# Editing a nanobody against a Chloroflexota nucleotidyl transferase domain protein

The target was a polymerase nucleotidyl transferase domain-containing protein from Chloroflexota.

Target sequence: MNFDQIRQFAPQLFKIAQKYGILKIYVFGSIARGNSTLQSDVDFLVEMQEGRSLFGIAGFGYEAEKLLGIRVDVVPLSTLVHINDQEFVVNIQKEAIAL

Starting nanobody, numbered sequentially: QVQLQESGGGLVMTGGSLRLSCAVSGRTDNIAAMAWFRQAPGKEREFVSGMILSNGKTYSADSVKDRFTISRDKTKNTVYLQMNSLKPEDTAVYYCAALTRRLPGRSELSGYISYWGQGTQVTVSS

Folding the sequences together gives this model.
Amino acid sequence: MNFDQIRQFAPQLFKIAQKYGILKIYVFGSIARGNSTLQSDVDFLVEMQEGRSLFGIAGFGYEAEKLLGIRVDVVPLSTLVHINDQEFVVNIQKEAIAL
Amino acid sequence: QVQLQESGGGLVMTGGSLRLSCAVSGRTDNIAAMAWFRQAPGKEREFVSGMILSNGKTYSADSVKDRFTISRDKTKNTVYLQMNSLKPEDTAVYYCAALTRRLPGRSELSGYISYWGQGTQVTVSS
């Protein structure tokens, strides 16, 4: 699956995101770089509403997998603040594509 | 890598109780949280109760917080949902979920992957 195919699902993904307290969805990883395979996961970087729990990530992951028919990996944006490698963080931010 | 199997559903009268079980197998060392969700006919899947495995803290939706209790038997790799004072509104398919940490790649950020069971039907009749 490529980015353009995922973008066709953006309205449905936003509805799921709203239900689970997710404010913004980005795609990163192999799909964002344009080198995905048929076995590639979809890597979502998500901005969580303040105070929302990990259980919302589980719900979003489930419904996104059902919608897309492929495995989904969900990374909260807050995870980036704990990374010491600033070059890595900058590269993720450069490659991430907003839905 | 994680497989979940729910059991214990069935038909029960209003005011009754059921205990759901979720047997966890496969790679269990990277599970961060376990939860129960439910889906009633014609409705969206919703969170019921969950547990953070590192500290044992539990969380429940307001609609069930005084009636349902999530618990865990570490030795059996099993998570339970004790449901008391059941109401017709609790009728749904109940799903067990595991939120796992993906092991980081060399250059990739580690994220969460969710695994789900097939569900067990709970029907509460008046």

All structures and changes in binding described here were predicted, not measured.

## The CDR loops and the target's helices

Trial 1 made Ile52Arg/Tyr112His, and computed binding went down. The nanobody's Ile52, in CDR2, had rested against target Phe55. Its Tyr112, in CDR3, had touched target Leu54, Ile57 and Pro76 while making backbone hydrogen bonds to Asp73 and Val74. The variant could not be placed reliably. Both edits put more polar groups against hydrophobic surface, so either could have been responsible.

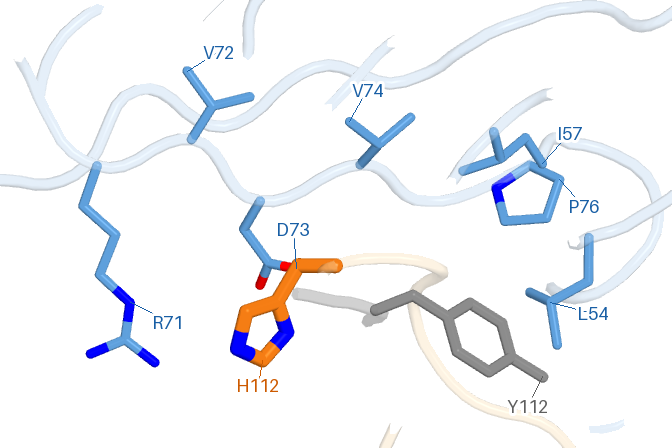
Tyr112His near target Leu54, Ile57, Val74 and Pro76, with the old side chain gray, the new one orange and target residues blue. Here and below, any dashes link polar atoms that lie close in one sampled model; the discussion ignores those that don't recur across predictions.

With Ala33Val/Tyr112Phe in trial 2, computed binding held about level, and the starting design stayed. Val33 in CDR1 touched target Phe55 as alanine had, although the nanobody's Ile52 lost that contact. Phe112 kept both backbone hydrogen bonds and the packing on target Ile57 and Pro76, losing Leu54. The tyrosine hydroxyl therefore seemed dispensable.

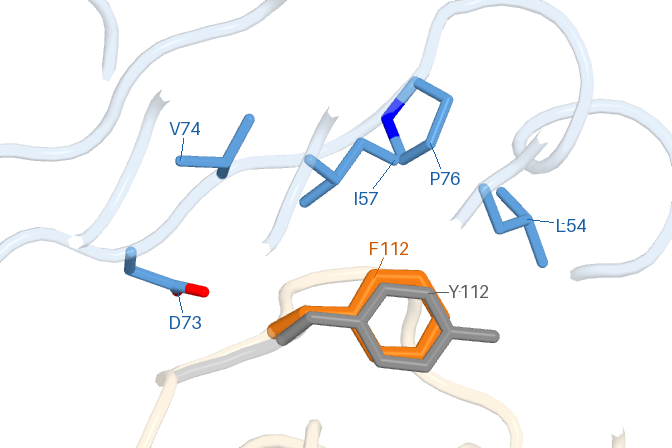
Tyr112Phe beside target Leu54, Ile57 and Pro76.

Trial 3, Gly50Phe/Met51Gln, lowered computed binding. Both CDR2 residues had only grazed target Phe55, and the variant gave no dependable pose. A ring replacing glycine may have crowded the site, or glutamine may have unsettled the nanobody's own packing.

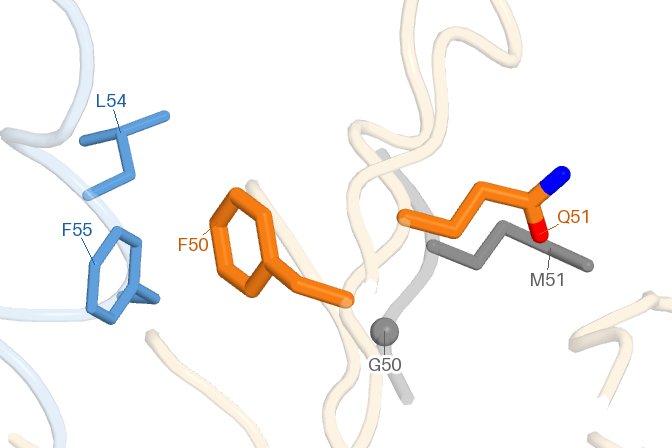
Gly50Phe/Met51Gln near target Leu54 and Phe55.

## CDR3 along the target's strand and neighboring loops

Ser110Pro/Ile113Arg came in trial 4, and computed binding went up sharply. The nanobody's Ser110 had hardly reached target Val75, whereas proline packed against Thr79 and Ile83. Its Ile113 had lain on target Arg71 and Asp73. Arginine still packed on Arg71, despite the like charge, and formed salt bridges with Asp41 and Asp73. Charge pairing and a stiffer loop could both have helped. This became the best design so far.

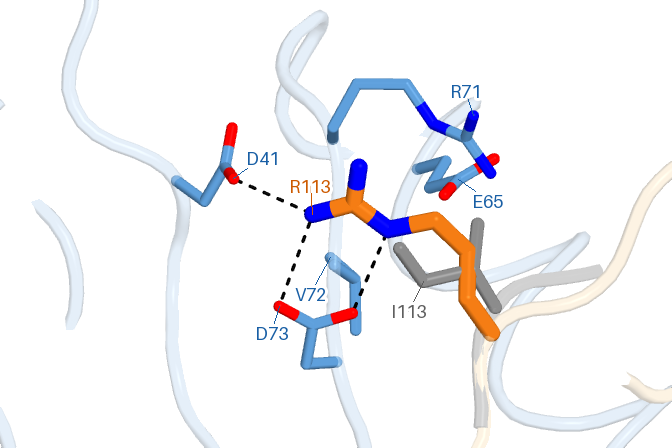
Ile113Arg among target Asp41, Arg71 and Asp73.

In trial 5, Glu108Leu/Tyr112Val sent computed binding far down. Leu108 removed a negative charge near target Asp85 but only brushed Ile83. Val112 kept the backbone hydrogen bond to target Val74 and the contact with Ile57, yet no longer reached Leu54 or Pro76. Losing the ring's reach was a plausible cause, though the edits were not separated.

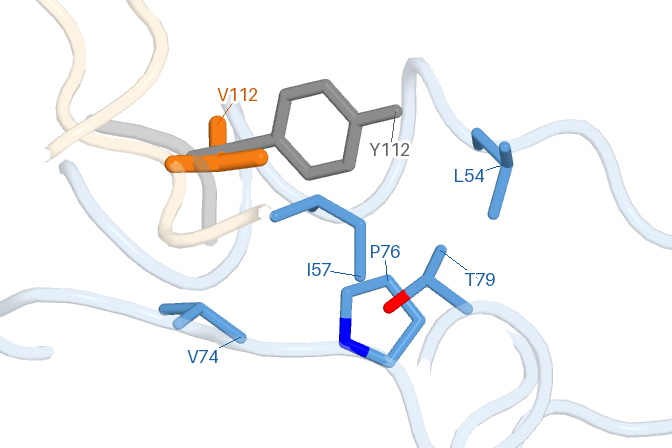
Tyr112Val near target Leu54, Ile57 and Pro76.

Trial 6 introduced Gly105Tyr/Gly111Ala, and computed binding rose. The nanobody's Gly105 had made no lasting contact, while tyrosine packed against target Phe28, Asp43 and Phe88 and hydrogen-bonded to Asp43. Ala111 settled on target Asp73, where glycine had only skimmed Val74 and Val75. Replacing the glycines probably both filled space and restrained CDR3. Both edits were carried forward.

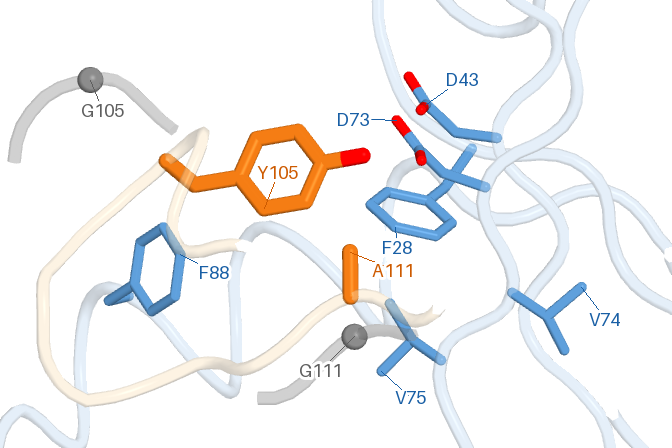
Gly105Tyr/Gly111Ala with target Phe28, Asp43, Asp73 and Phe88.

Glu108Gly alone, in trial 7, also raised computed binding and was kept. By then the nanobody's Glu108 had been packing on target Ile83 and hydrogen-bonding to the backbone of Asn84. Glycine gave up nearly all of that, while the neighboring Leu109 gained target Thr79 and Tyr105 stopped packing on Asp43. The contacts did not clearly explain the gain. Removing an acid near target Asp85, or letting the loop relax, may have helped.

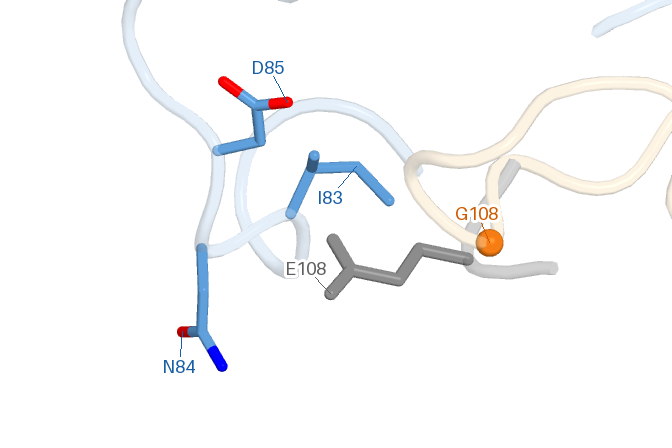
Glu108Gly beside target Ile83, Asn84 and Asp85.

After Tyr112Asp in trial 8, computed binding fell steeply. The tyrosine had lain against target Leu54 and Pro76, its backbone paired with Val74, and with aspartate no trustworthy pose emerged. A short, charged group was presumably a poor fit for this hydrophobic site. Of the replacements tried here, only phenylalanine had appeared in a design that held level.

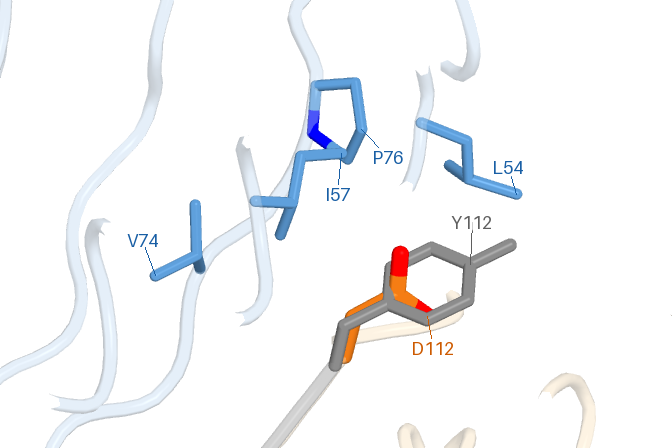
Tyr112Asp near target Leu54, Ile57, Val74 and Pro76.

Trial 9 paired Tyr105Leu/Ser107Pro, with a large drop in computed binding. Leu105 kept target Phe28 but lost Phe88, and Pro107 scarcely met Phe88, which serine had packed against. The nanobody's Arg106 picked up that ring, evidently without compensating. Either a poorer aromatic fit or a loop bent by proline could have explained the drop.

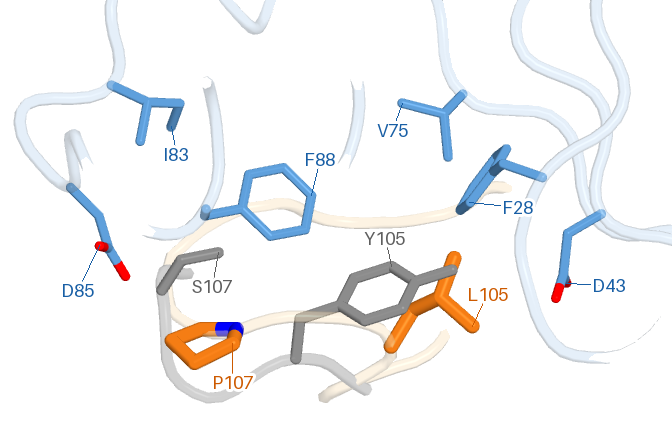
Tyr105Leu/Ser107Pro near target Phe28 and Phe88.

Trial 10 made the single edit Arg113Leu, and computed binding went down heavily. Leucine touched target Asp73 but could not replace the salt bridges to Asp41 and Asp73. The nanobody's Arg102 gained a bridge to Asp41, yet the design still trailed the best design so far. This suggested that the acidic patch needed a positive charge at position 113 itself.

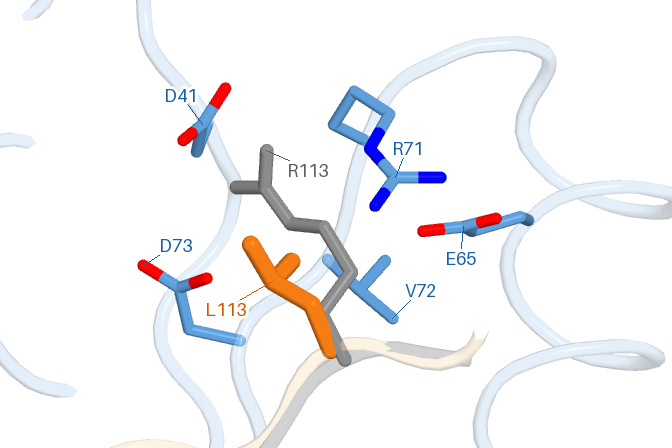
Arg113Leu facing target Asp41, Arg71 and Asp73.

## CDR3 at the hydrophobic and acidic patches

Leu99Ile/Leu109Asp, in trial 11, cut computed binding severely. Ile99 kept target Leu54 and Ala58 and added Phe55. The nanobody's Leu109 had nestled among target Val75, Thr79, Leu80, Ile83 and Phe88, but aspartate held none of them. Its neighbors Tyr105 and Ser107 also lost aromatic partners. A charge in that oily pocket was the likelier culprit.

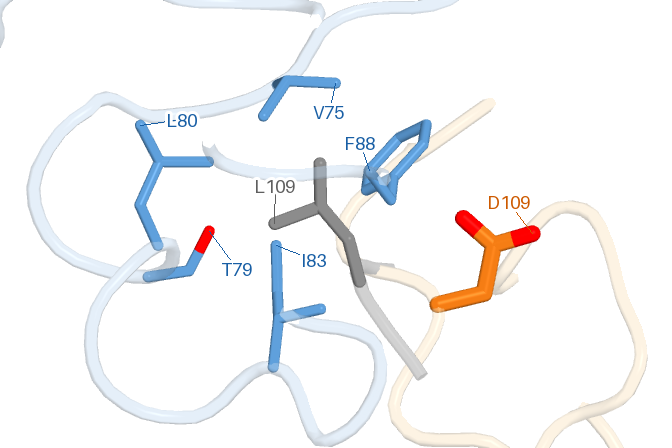
Leu109Asp at target Val75, Thr79, Leu80, Ile83 and Phe88.

For Leu99Ile/Arg113Thr in trial 12, computed binding declined. This time Ile99 touched only target Ala58. Thr113 exchanged the salt bridges for hydrogen bonds to target Arg71 and the backbone of Val72. Those polar contacts may explain why the loss was milder than with leucine at 113, although the second edit blurred the comparison.

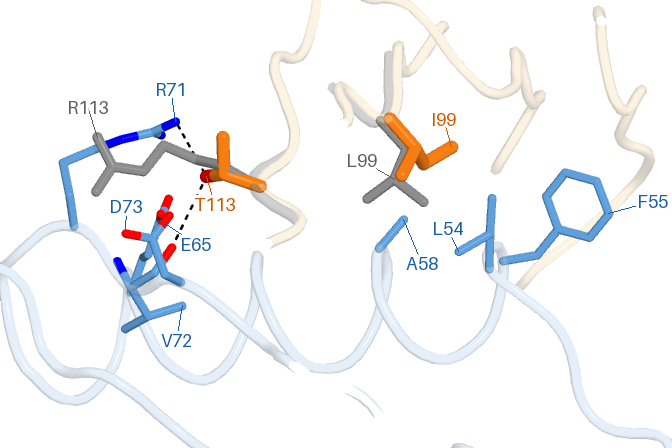
Arg113Thr/Leu99Ile with target Leu54, Ala58, Arg71, Val72 and Asp73.

Trial 13, Ser107Gly/Arg113Ile, brought computed binding down a long way. Gly107 lost target Phe88, and the nanobody's Tyr105 came away from both Phe28 and Phe88. Ile113, the starting residue, merely rested on target Asp73. The missing salt bridges fitted the other results at 113, but a looser loop could also have contributed.

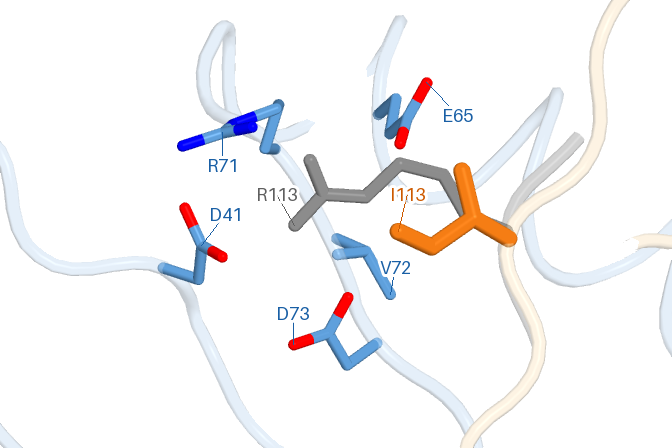
Arg113Ile near target Asp41, Arg71 and Asp73.

With Leu109Ser in trial 14, computed binding dropped sharply. Serine retained target Ile83 but lost Val75, Thr79, Leu80 and Phe88. New contacts from the nanobody's Arg102 and Tyr115 did not make up for it. Since this lone edit added no charge, the pocket appeared to need hydrophobic bulk as well as neutrality.

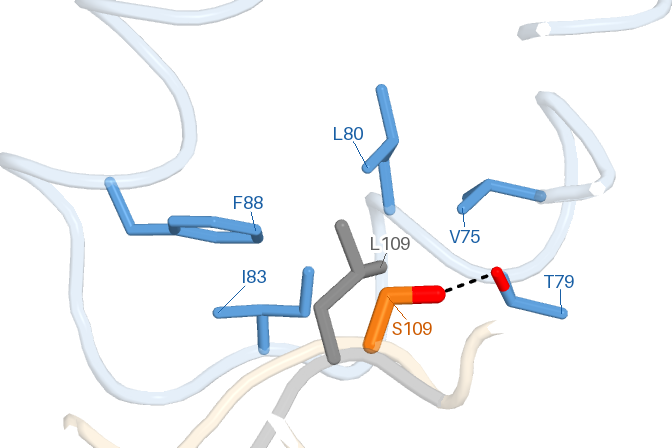
Leu109Ser among target Val75, Thr79, Leu80, Ile83 and Phe88.

Trial 15 combined Ala35Leu/Tyr105Ile, and computed binding went far down. Leu35 in CDR1 kept target Phe55 and added Ala58. Ile105 made no persistent contact where tyrosine had met target Phe28 and Phe88, and the nanobody's Leu109 slipped off Thr79 and Leu80. Both aliphatic replacements at 105 thus pointed toward a preference for a ring, though neither was tested alone.

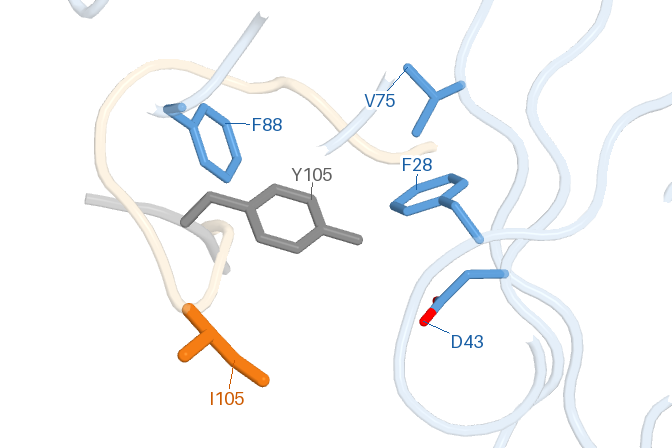
Tyr105Ile near target Phe28 and Phe88.

The reversal Ala111Gly, in trial 16, produced a large fall in computed binding. Glycine lost the packing on target Asp73 and only grazed Val74 and Val75. The effect spread along CDR3: Tyr105 lost target Phe28 and Phe88, and Leu109 lost Thr79 while gaining Phe28. Alanine's methyl group probably helped hold the loop in a shape that seated those larger side chains.

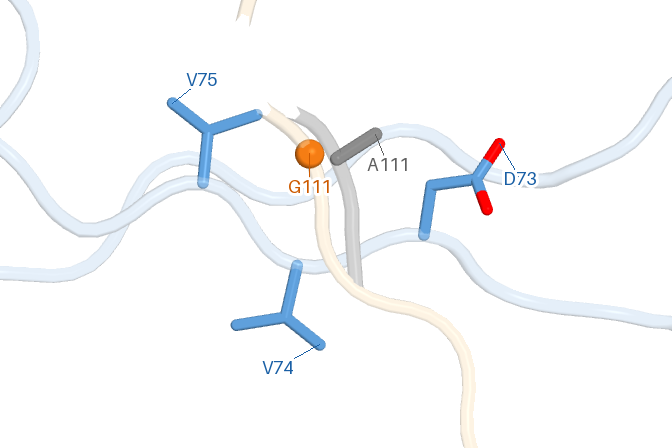
Ala111Gly beside target Asp73, Val74 and Val75.

In trial 17, Tyr59Asn/Pro110Asp reduced computed binding. Asn59 in CDR2 barely reached target Phe55, which tyrosine had packed against. Asp110 lost proline's firm contact with target Thr79, and the adjacent Leu109 let go of Thr79 and Leu80. Lost aromatic packing and a less constrained CDR3 were both reasonable explanations.

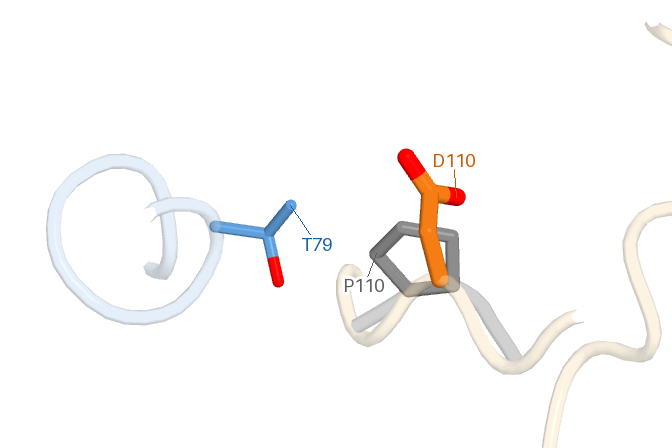
Pro110Asp next to target Thr79.

## The whole interface

The best design overall came from trial 7 and carried Gly105Tyr/Glu108Gly/Ser110Pro/Gly111Ala/Ile113Arg, all in CDR3. Its computed binding was far above that of the starting nanobody, and its interface was modelled with confidence.

Final sequence: QVQLQESGGGLVMTGGSLRLSCAVSGRTDNIAAMAWFRQAPGKEREFVSGMILSNGKTYSADSVKDRFTISRDKTKNTVYLQMNSLKPEDTAVYYCAALTRRLPYRSGLPAYRSYWGQGTQVTVSS

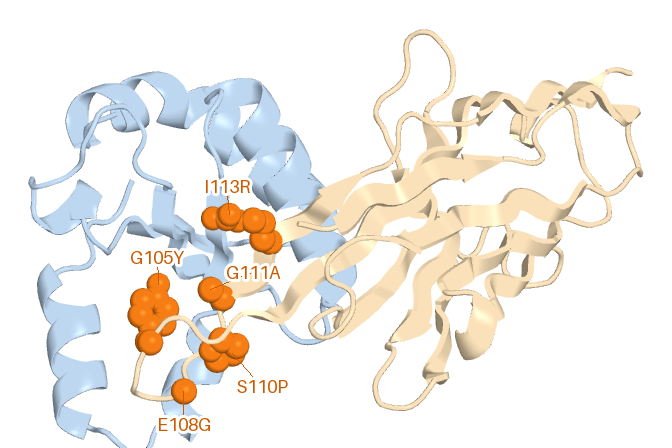
The final complex, with the target pale blue, the nanobody pale orange and side chains that differ from the start shown as orange spheres.

The predictions favored a CDR3 that matched several neighboring patches. Single edits gave the clearest support for Leu109 in the target's hydrophobic pocket around Val75, Leu80, Ile83 and Phe88, for Tyr112 against target Leu54 and Pro76, and for Arg113 at target Asp41 and Asp73. Phenylalanine seemed acceptable at 112. Single edits also favored alanine over glycine at 111 and glycine over glutamate at 108. Tyr105 against target Phe28 and Phe88, and Pro110 against Thr79, were supported only by paired edits.

Outside CDR3, the nanobody's Ala33, Ala35, Phe47, Ile52 and Tyr59 surrounded target Phe55, while framework Arg45 and Trp116 met target Tyr62. No variant edited around Phe55 improved computed binding. The predictions argued against small polar or acidic side chains at 109, aspartate at 112, losing the positive charge at 113 and glycine at 111, and more tentatively against aliphatic residues at 105.